# Editing a minibinder against ribosomal protein uL6

The target is large ribosomal subunit protein uL6 from Chlorobium phaeobacteroides.

Target sequence: MSRIGKMPIKLAEQAKIEIKDNVISVSGPKGNLEQRLVPEVTVDIADGQVAVTRIDDSKRSRAMHGLYRMLISNMLEGVTSGFSKKLLINGVGFRAEKKAEFLALTLGYSHMIYFKAPEEIAIECPDPTSIVVSGIDKALVGQVAAKIRSFRKPEPYRGKGIRYSDEFVRRKEGKTAGK

Starting binder, our first reference: EKKLFRVPLIDANGEKLGKVYVYDFDDEGMIRLLERMEERLKRRRRRKGKKEPAYFYFIVTPEPKEEE

Predicted structure:
């Protein structure tokens, strides 16, 4: 009876993965990540693939199986391709600029904000109304992007503020109205 | 004219880690100050065995001049 996840995780040529003392270590061109395993799962590395297997069908084992399959997949993608989120700024005079290692934000307040991301996160401003947050840790990329957006969340009608590039903010009058 | 700025340092949890008041400096001066504050913060947290915050930020606010 197979308890292996539906699809093995492909191991990119540039990535290396090791298991030592119940710790899975992943390394690649963009960096290294580590994760301690739990007893409910085992990880096998063969033929350029990573398979995550749960020990049984208990509720906890199923939960851990799904979690660790996702974590390992994210770790492998992070150290090879990386993760990114793009933020867009709307508003007259609102802008972002990278100054040295700081993101300088002008958001229509009476103050300015200088934001410093963790070392693992790179912030770029391709233009004054765009911010790209990238890094090897998917959760951290999301956390940093969410914090930057929180400095001025988009307003309901005009959309002034910072939004995710795939976020709908325009004059949506009750989103139940859009028949 | 000279502008007084209040510069609090705030971590990922919203805790104020410190502040400084500065006068009338350009962007390069501000960046150097923030770099020194960052370095000091990292060193202090390392000595206490604490993890670095996920991120932090500075709010640069014009302040009313002191009385007198």
């Amino acid at each position: 009876m197979s308890r292996i996840g539906k699809m093995p995780i492909k191991l990119a040529e540039q990535a290396k993965i090791e298991i030592k003392d119940n710790v899975i270590s992943v390394s690649g061109p963009k960096g290294n990540l580590e994760q301690r395993l739990v007893p409910e799962v085992t990880v096998d590395i063969a033929d350029g693939q990573v398979a995550v297997t749960r020990i049984d069908d208990s509720k906890r084992s199923r939960a851990m199986h799904g979690l660790y399959r996702m974590l390992i997949s994210n770790m492998l993608e992070g150290v090879t391709s990386g993760f990114s989120k793009k933020l867009l700024i709307n508003g007259v005079g609102f802008r972002a600029e990278k100054k040295a290692e700081f993101l300088a934000l002008t958001l229509g307040y009476s103050h300015m904000i200088y934001f410093k991301a963790p070392e693992e996160i790179a912030i770029e401003c391709p233009d004054p109304t765009s911010i790209v947050v990238s890094g090897i840790d998917k959760a951290l990329v999301g956390q940093v992007a969410a914090k930057i957006r929180s400095f001025r969340k988009p307003e309901p009608y005009r959309g002034k503020g910072i939004r995710y590039s795939d976020e709908f903010v325009r004059r949506k009058e009750g989103k139940t109205a859009g028949k | 004219e000279k502008k007084l700025f209040r510069v609090p340092l705030i971590d990922a949890n919203g805790e104020k880690l410190g502040k400084v008041y500065v006068y009338d400096f350009d962007d390069e001066g501000m960046i150097r100050l923030l770099e020194r504050m960052e370095e000091r913060l990292k060193r202090r947290r390392r000595r206490k065995g604490k993890k670095e915050p996920a991120y932090f930020y500075f709010i640069v606010t014009p302040e009313p001049k002191e009385e007198e």

All structures and binding outcomes here are computed predictions, not laboratory measurements.

## The binder's third strand and first helix

The first mutant changes binder tyrosine 55 to glutamate and tyrosine 57 to phenylalanine. Tyr55 rests against target Phe115, Gln143 and Lys147, and Tyr57 against target Ile113, Phe115, Lys147 and Phe151. Does the mutant retain less predicted affinity than the reference?

Yes, far less, and no reliable bound pose emerges. A charge placed beside target Phe115 may be costly, but the two edits cannot be separated.

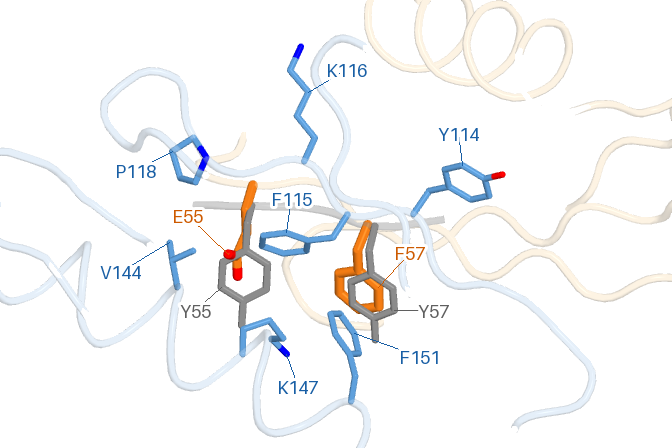
Tyrosine 55 to glutamate and tyrosine 57 to phenylalanine, with old side chains gray, new ones orange, and target residues including Phe115, Lys147 and Phe151 blue. In every panel, a dashed line is a polar contact in that particular model; the text follows the consensus of the predictions, so the two can differ.

Next come binder alanine 54 to glutamine and phenylalanine 58 to isoleucine. Ala54 only grazes the target, while Phe58 lies against target Phe102 and forms a backbone hydrogen bond with target Tyr114. Is affinity predicted to be lost or gained?

It is lost, by a wide margin. The model cannot place this binder with confidence, so no contacts explain the loss, though the missing ring is a suspect.

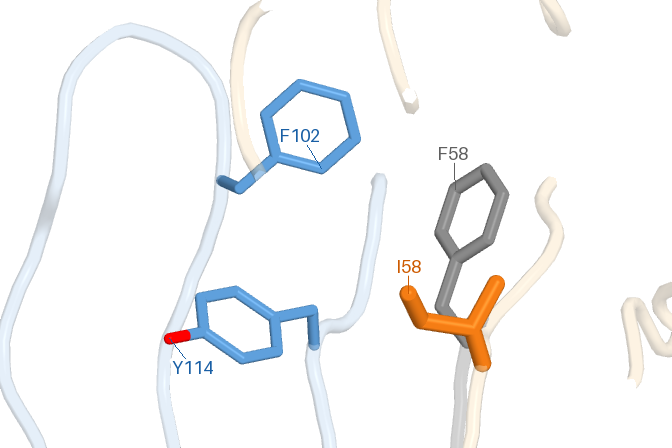
Phenylalanine 58 to isoleucine, with target Phe102 and Tyr114.

Binder Asp27 forms a salt bridge with target Lys99, and binder Ile31 touches target Lys99, Phe102 and Tyr114. Is weaker binding predicted for aspartate 27 to tryptophan with isoleucine 31 to glutamate?

Yes, much weaker binding is predicted, and the pose is uncertain. Removing a charge pair and putting a carboxylate beside aromatic rings could both contribute.

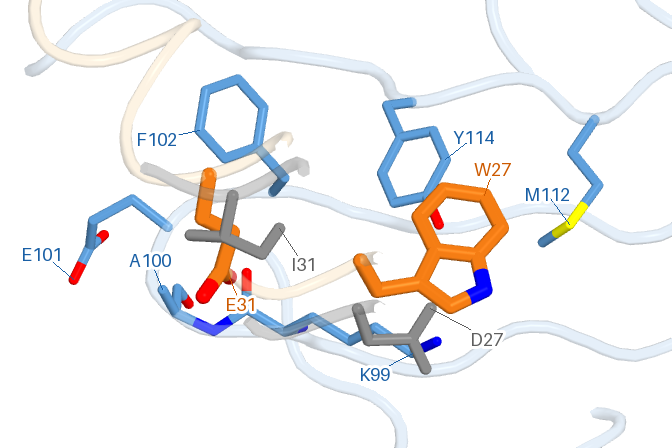
Aspartate 27 to tryptophan and isoleucine 31 to glutamate, overlaid on the reference pose, with target Lys99, Phe102 and Tyr114.

Now change binder phenylalanine 58 to leucine and valine 60 to leucine. Phe58 meets target Phe102, while Val60 touches target Tyr114 and bonds to the backbone of target Met112. What is the predicted effect on binding?

Strongly negative, with no convincing docked arrangement. Both replacements are hydrophobic, which suggests that this strand also needs particular shapes.

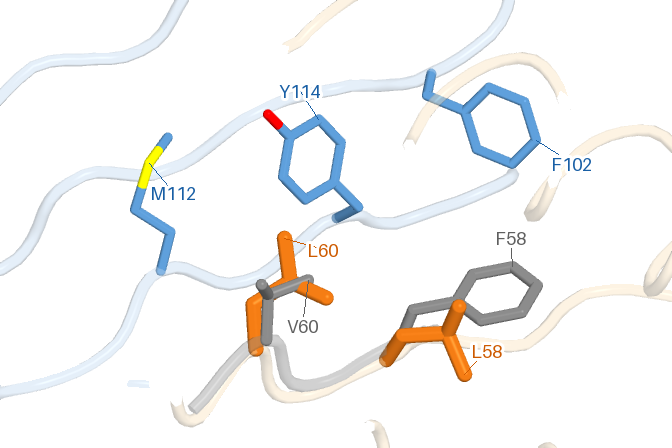
Phenylalanine 58 to leucine and valine 60 to leucine, with target Phe102, Met112 and Tyr114.

Binder valine 60 to serine alters only the residue facing target Met112 and Tyr114. Does this mutant keep less predicted affinity than the reference, still the starting design?

Yes, it keeps less. Ser60 preserves the backbone bond but no longer touches target Tyr114, and binder Tyr55 loses contact with target Gln143. A small polar side chain probably covers the target's ring poorly.

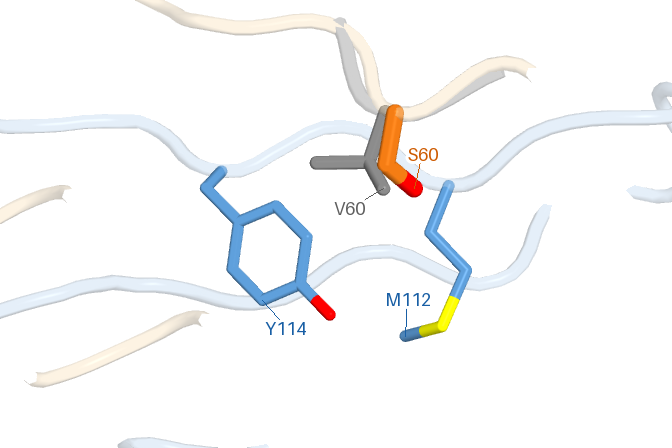
Valine 60 to serine, with target Met112 and Tyr114.

## Around target Phe102 and Phe115

Consider binder isoleucine 10 to tyrosine with glutamate 35 to arginine. Ile10, in the first strand, has no lasting target contact, and Glu35, in the helix, just brushes target Ala100 and Phe102. Does modelled affinity fall or rise?

It rises, and this mutant becomes the reference. Arg35 lies against target Glu101 and Phe102, forming a salt bridge with the glutamate, while Tyr10 makes no stable contact. The charge reversal is the likelier cause, though it is never tested alone.

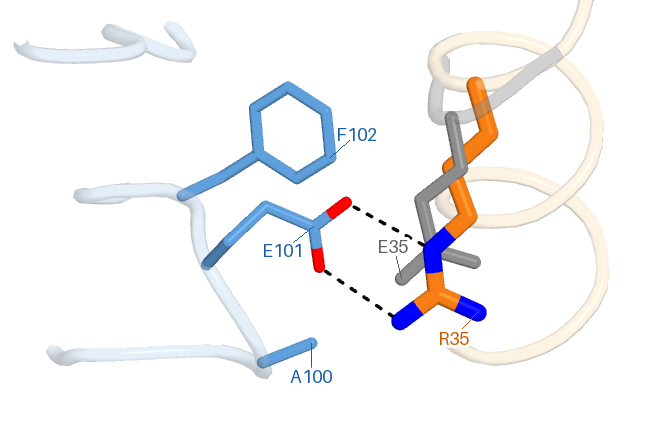
Glutamate 35 to arginine, with target Ala100, Glu101 and Phe102.

The next mutant combines binder isoleucine 31 to threonine, tyrosine 57 to aspartate and proline 62 to phenylalanine. Ile31 touches target Lys99 and Phe102, and Pro62 skims target Ser110 and His111. Tyr57 sits against target Phe115, Phe151 and Lys147, hydrogen bonding to the lysine. Is weaker binding predicted for this combination?

Yes, far weaker binding is predicted. Asp57 pairs with target Lys147 but leaves Phe115, Thr31 keeps only target Phe102, and Phe62 finds no steady partner. Binder Phe58 also loses its packing. The new salt bridge apparently cannot repay so much lost nonpolar contact.

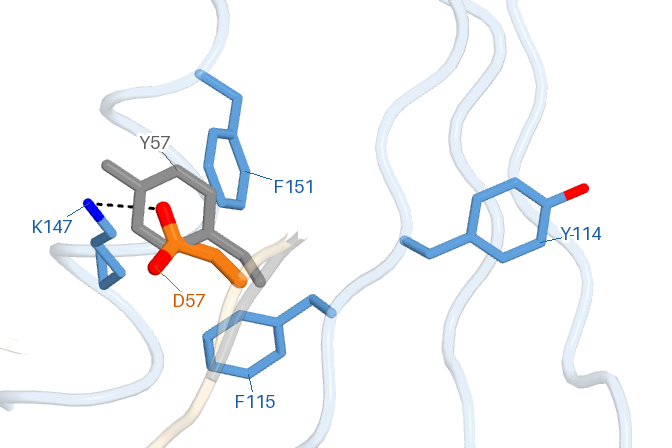
Tyrosine 57 to aspartate, with target Phe115, Lys147 and Phe151.

Binder Leu34 covers target Phe102 and Tyr114, and binder Val60 also touches that tyrosine. What is the computed effect on binding of leucine 34 to serine with valine 60 to isoleucine?

Sharply negative. Ile60 keeps the valine's contacts. Ser34 hydrogen bonds to target Glu101 and Lys116 but gives up Tyr114, and binder Asp27 and Ile31 let go of target Lys99. Leucine's bulk may help seat the helix.

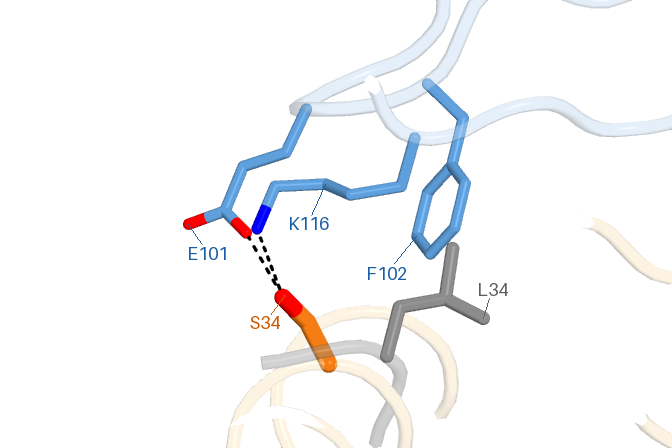
Leucine 34 to serine, with the old binder overlaid on the new pose, beside target Glu101, Phe102 and Lys116.

Take binder tyrosine 57 to phenylalanine and phenylalanine 58 to threonine. Tyr57 contacts target Phe115, Lys147 and Phe151, and Phe58 contacts target Phe102 and Tyr114. Is the mutant predicted to retain less affinity?

Yes, it retains less. Phe57 loses the hydrogen bond to target Lys147 and the contact with target Phe151. Thr58 hardly reaches the target and lacks the backbone bond. Either edit could be responsible.

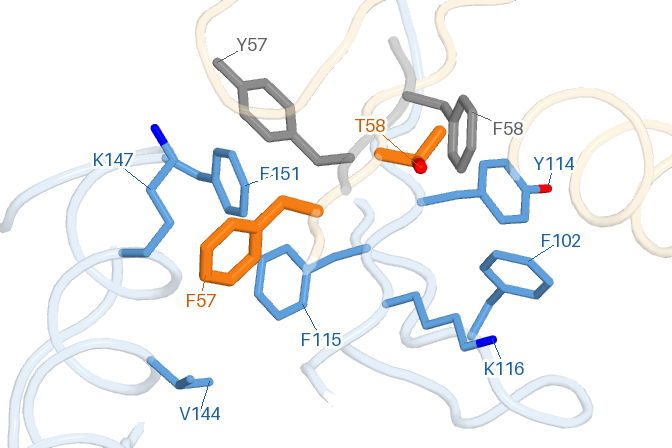
Tyrosine 57 to phenylalanine and phenylalanine 58 to threonine, with target Phe102, Tyr114, Phe115 and Lys147.

Along the same binder strand, change phenylalanine 56 to lysine, phenylalanine 58 to tyrosine and isoleucine 59 to valine. Phe56 lies on target Lys116, Phe58 on target Phe102 and Tyr114, and Ile59 on target His111 and Ile113. Does the mutant lose or gain predicted affinity?

It loses predicted affinity. The backbone bonds survive, but the edited side chains stop packing against target Lys116, Tyr114 and Ile113, respectively. Strand pairing seems to need side-chain support.

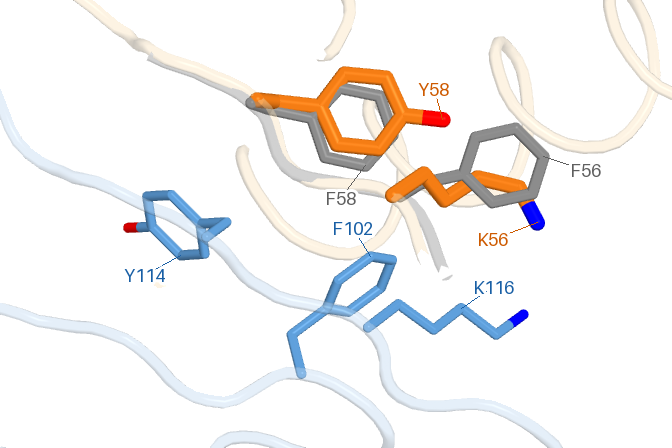
Phenylalanine 56 to lysine and phenylalanine 58 to tyrosine, with target Phe102, Tyr114 and Lys116.

Binder Phe56 both leans on target Lys116 and bonds to its backbone. Is poorer binding expected from phenylalanine 56 to valine alone?

No, comparable binding is expected, and the reference stays. Val56 loses the packing but keeps the backbone bond, so the ring appears dispensable when a strand-favoring residue replaces it.

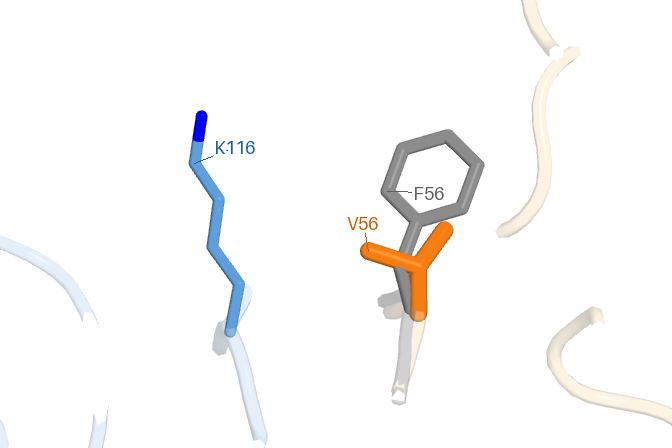
Phenylalanine 56 to valine, with target Lys116.

## The target's helix and neighboring strand

Binder tyrosine 57 to glutamine replaces the ring that meets target Phe115, Lys147 and Phe151. What is the predicted effect on binding?

Negative. Gln57 still hydrogen bonds to target Lys147 and touches target Phe151, but misses Phe115. This single edit suggests that the ring contributes something the hydrogen bond cannot supply.

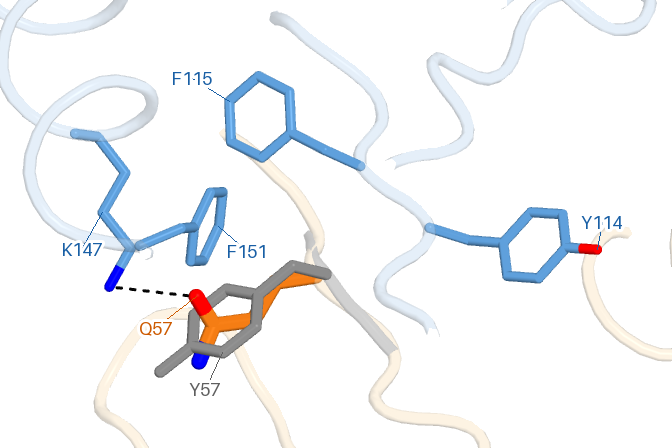
Tyrosine 57 to glutamine, with target Phe115, Lys147 and Phe151.

Binder Gly14 sits in a loop without a regular target partner. Does glycine 14 to aspartate leave less predicted affinity than the reference has?

No, the mutant holds more and becomes the reference. Asp14 forms a salt bridge with target Lys147, and binder Glu38 no longer sits close to the like-charged target Glu101. The gain probably comes from adding a charge pair without sacrificing packing.

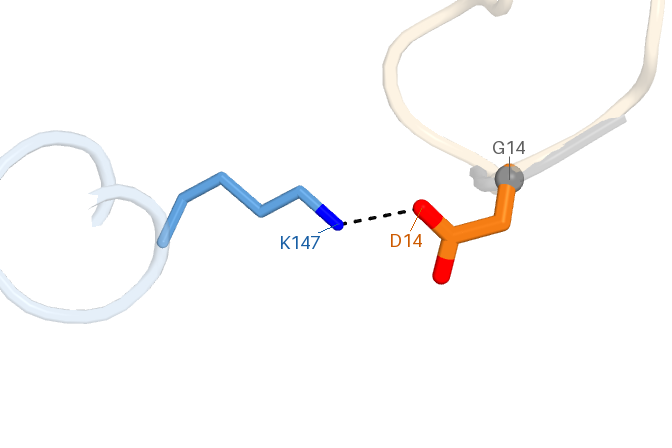
Glycine 14 to aspartate, with target Lys147.

Now combine binder aspartate 27 to tyrosine, phenylalanine 58 to tyrosine and threonine 61 to glutamine. Asp27 pairs with target Lys99, Phe58 touches target Phe102 and Tyr114, and Thr61 touches target His111. Is computed affinity lost or gained?

It is lost. Tyr58 and Gln61 preserve the old contacts. Tyr27 touches target Lys99 and Tyr114, trading the salt bridge for a hydrogen bond to the lysine's backbone. Binder Ile31, Leu34 and Arg35 all shed some packing, so a less well seated helix may explain the loss.

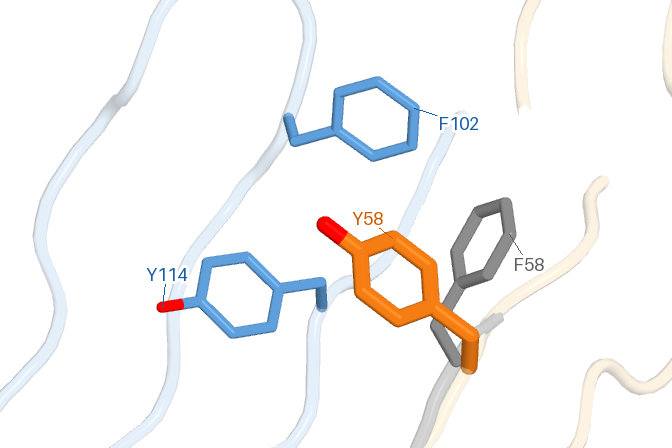
Phenylalanine 58 to tyrosine, with target Phe102 and Tyr114.

Another mutant carries binder alanine 54 to leucine, phenylalanine 58 to methionine and isoleucine 59 to threonine. Ala54 grazes target Ala117 and Pro118, Phe58 meets target Phe102 and Tyr114, and Ile59 meets target His111 and Ile113. Is it expected to bind less well?

Yes, weaker binding is predicted. Leu54 stays peripheral, Met58 keeps only the backbone bond, and Thr59 loses target Ile113. Thinner packing along the strand plausibly outweighs the contacts gained elsewhere.

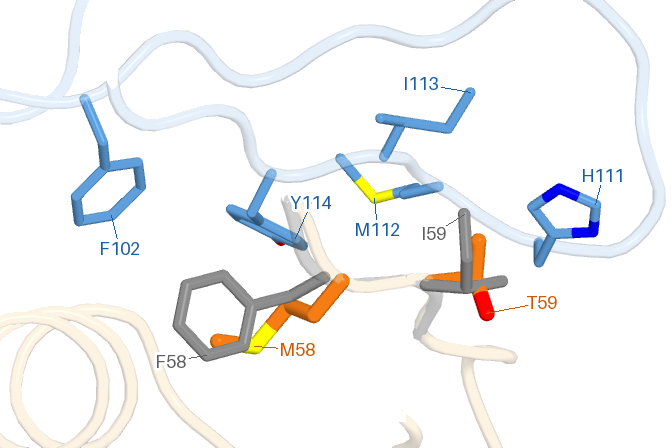
Phenylalanine 58 to methionine and isoleucine 59 to threonine, with target Phe102, His111, Ile113 and Tyr114.

Binder Glu38 forms a salt bridge with target Lys116, and binder Tyr57 rests on target Phe115, Lys147 and Phe151. What is the modelled effect on binding of glutamate 38 to alanine with tyrosine 57 to lysine?

Heavily negative. Ala38 loses touch with the target, Lys57 contacts target Ile113 and Phe151, and binder Asp14 loses its bridge to target Lys147. Removing an acid and adding a base probably suits this lysine-bearing surface badly.

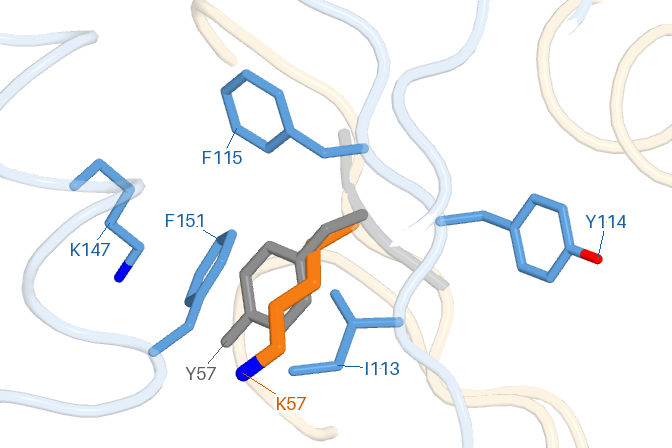
Tyrosine 57 to lysine, with target Ile113, Phe115, Lys147 and Phe151.

Consider binder methionine 30 to leucine, tyrosine 55 to tryptophan and glutamate 68 to glutamine. Met30 touches target Tyr114, the loop residue Tyr55 touches target Phe115, Ala117, Pro118 and Lys147, and the terminal Glu68 has no steady contact. Does this mutant retain less predicted affinity?

No, it holds more and becomes the reference. Trp55 gives up target Ala117 but reaches Gln143 and Val144 on the target's helix. Contacts at the other edited positions are unchanged, so the larger ring is the likeliest contributor, though no mutant isolates it.

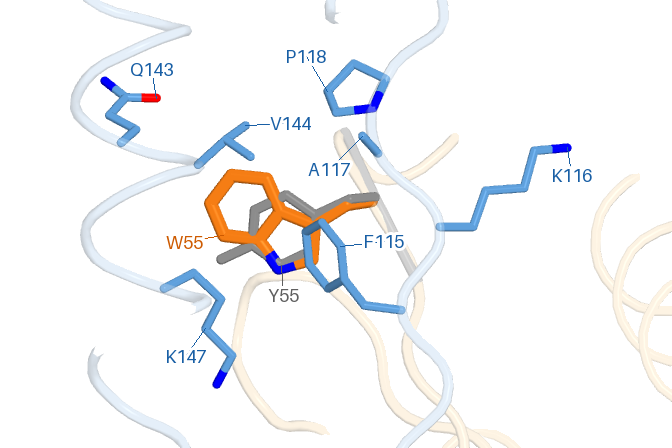
Tyrosine 55 to tryptophan, with target Phe115, Pro118, Gln143, Val144 and Lys147.

Arg46, in the binder's helix, makes no persistent target contact. Does arginine 46 to alanine lose or gain predicted affinity?

Neither: it stays about the same, and the edit is not kept. Ala46 also has no target partner, consistent with a position outside the interface.

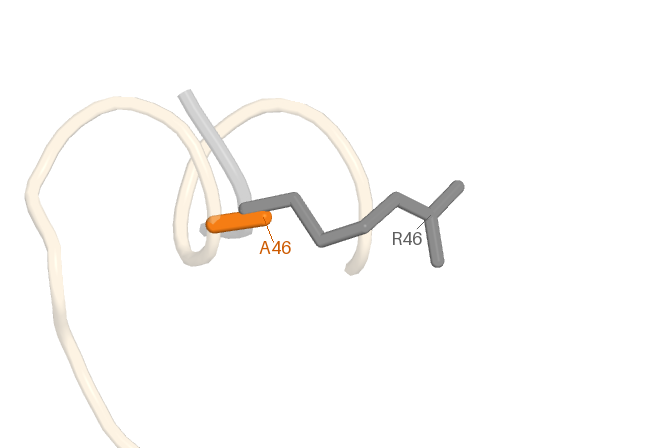
Arginine 46 to alanine, with no target residue near enough to draw.

## The whole interface

The best design carries isoleucine 10 to tyrosine, glycine 14 to aspartate, methionine 30 to leucine, glutamate 35 to arginine, tyrosine 55 to tryptophan and glutamate 68 to glutamine. It is predicted to bind far better than the start, with a confidently modelled interface.

Final binder: EKKLFRVPLYDANDEKLGKVYVYDFDDEGLIRLLRRMEERLKRRRRRKGKKEPAWFYFIVTPEPKEEQ

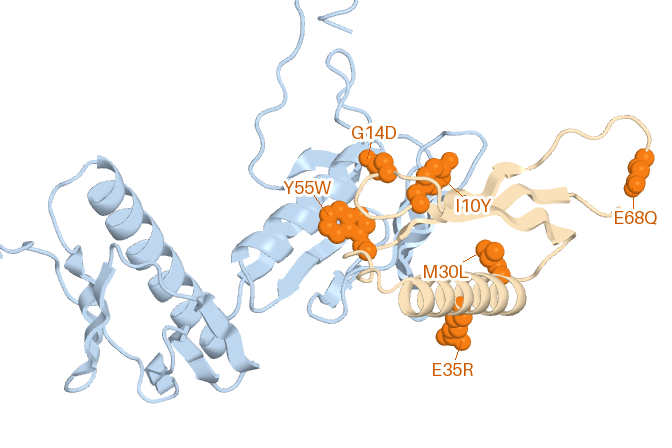
The final complex, with the target pale blue, the binder pale orange, and side chains that differ from the start as orange spheres.

The predictions favor a binder strand whose positions 56, 58 and 60 pair with the backbone of target Lys116, Tyr114 and Met112. On and beside that binder strand, they favor a large aromatic at 55, tyrosine at 57, phenylalanine at 58, isoleucine at 59 and valine at 60, while 56 tolerates valine. On the binder's helix, nonpolar residues at 30, 31 and 34 cover target Phe102 and Tyr114.

Around this core, the predictions favor complementary charges: binder Asp14, Asp27 and Glu38 opposite target Lys147, Lys99 and Lys116, and binder Arg35 opposite target Glu101. They disfavor replacing binder Tyr57 or Phe58, or trading core packing for small polar or charged side chains, even when a new hydrogen bond or salt bridge appears. The preferences at binder positions 14, 57 and 60 rest on single edits, while the others are inferred from combined edits and contacts.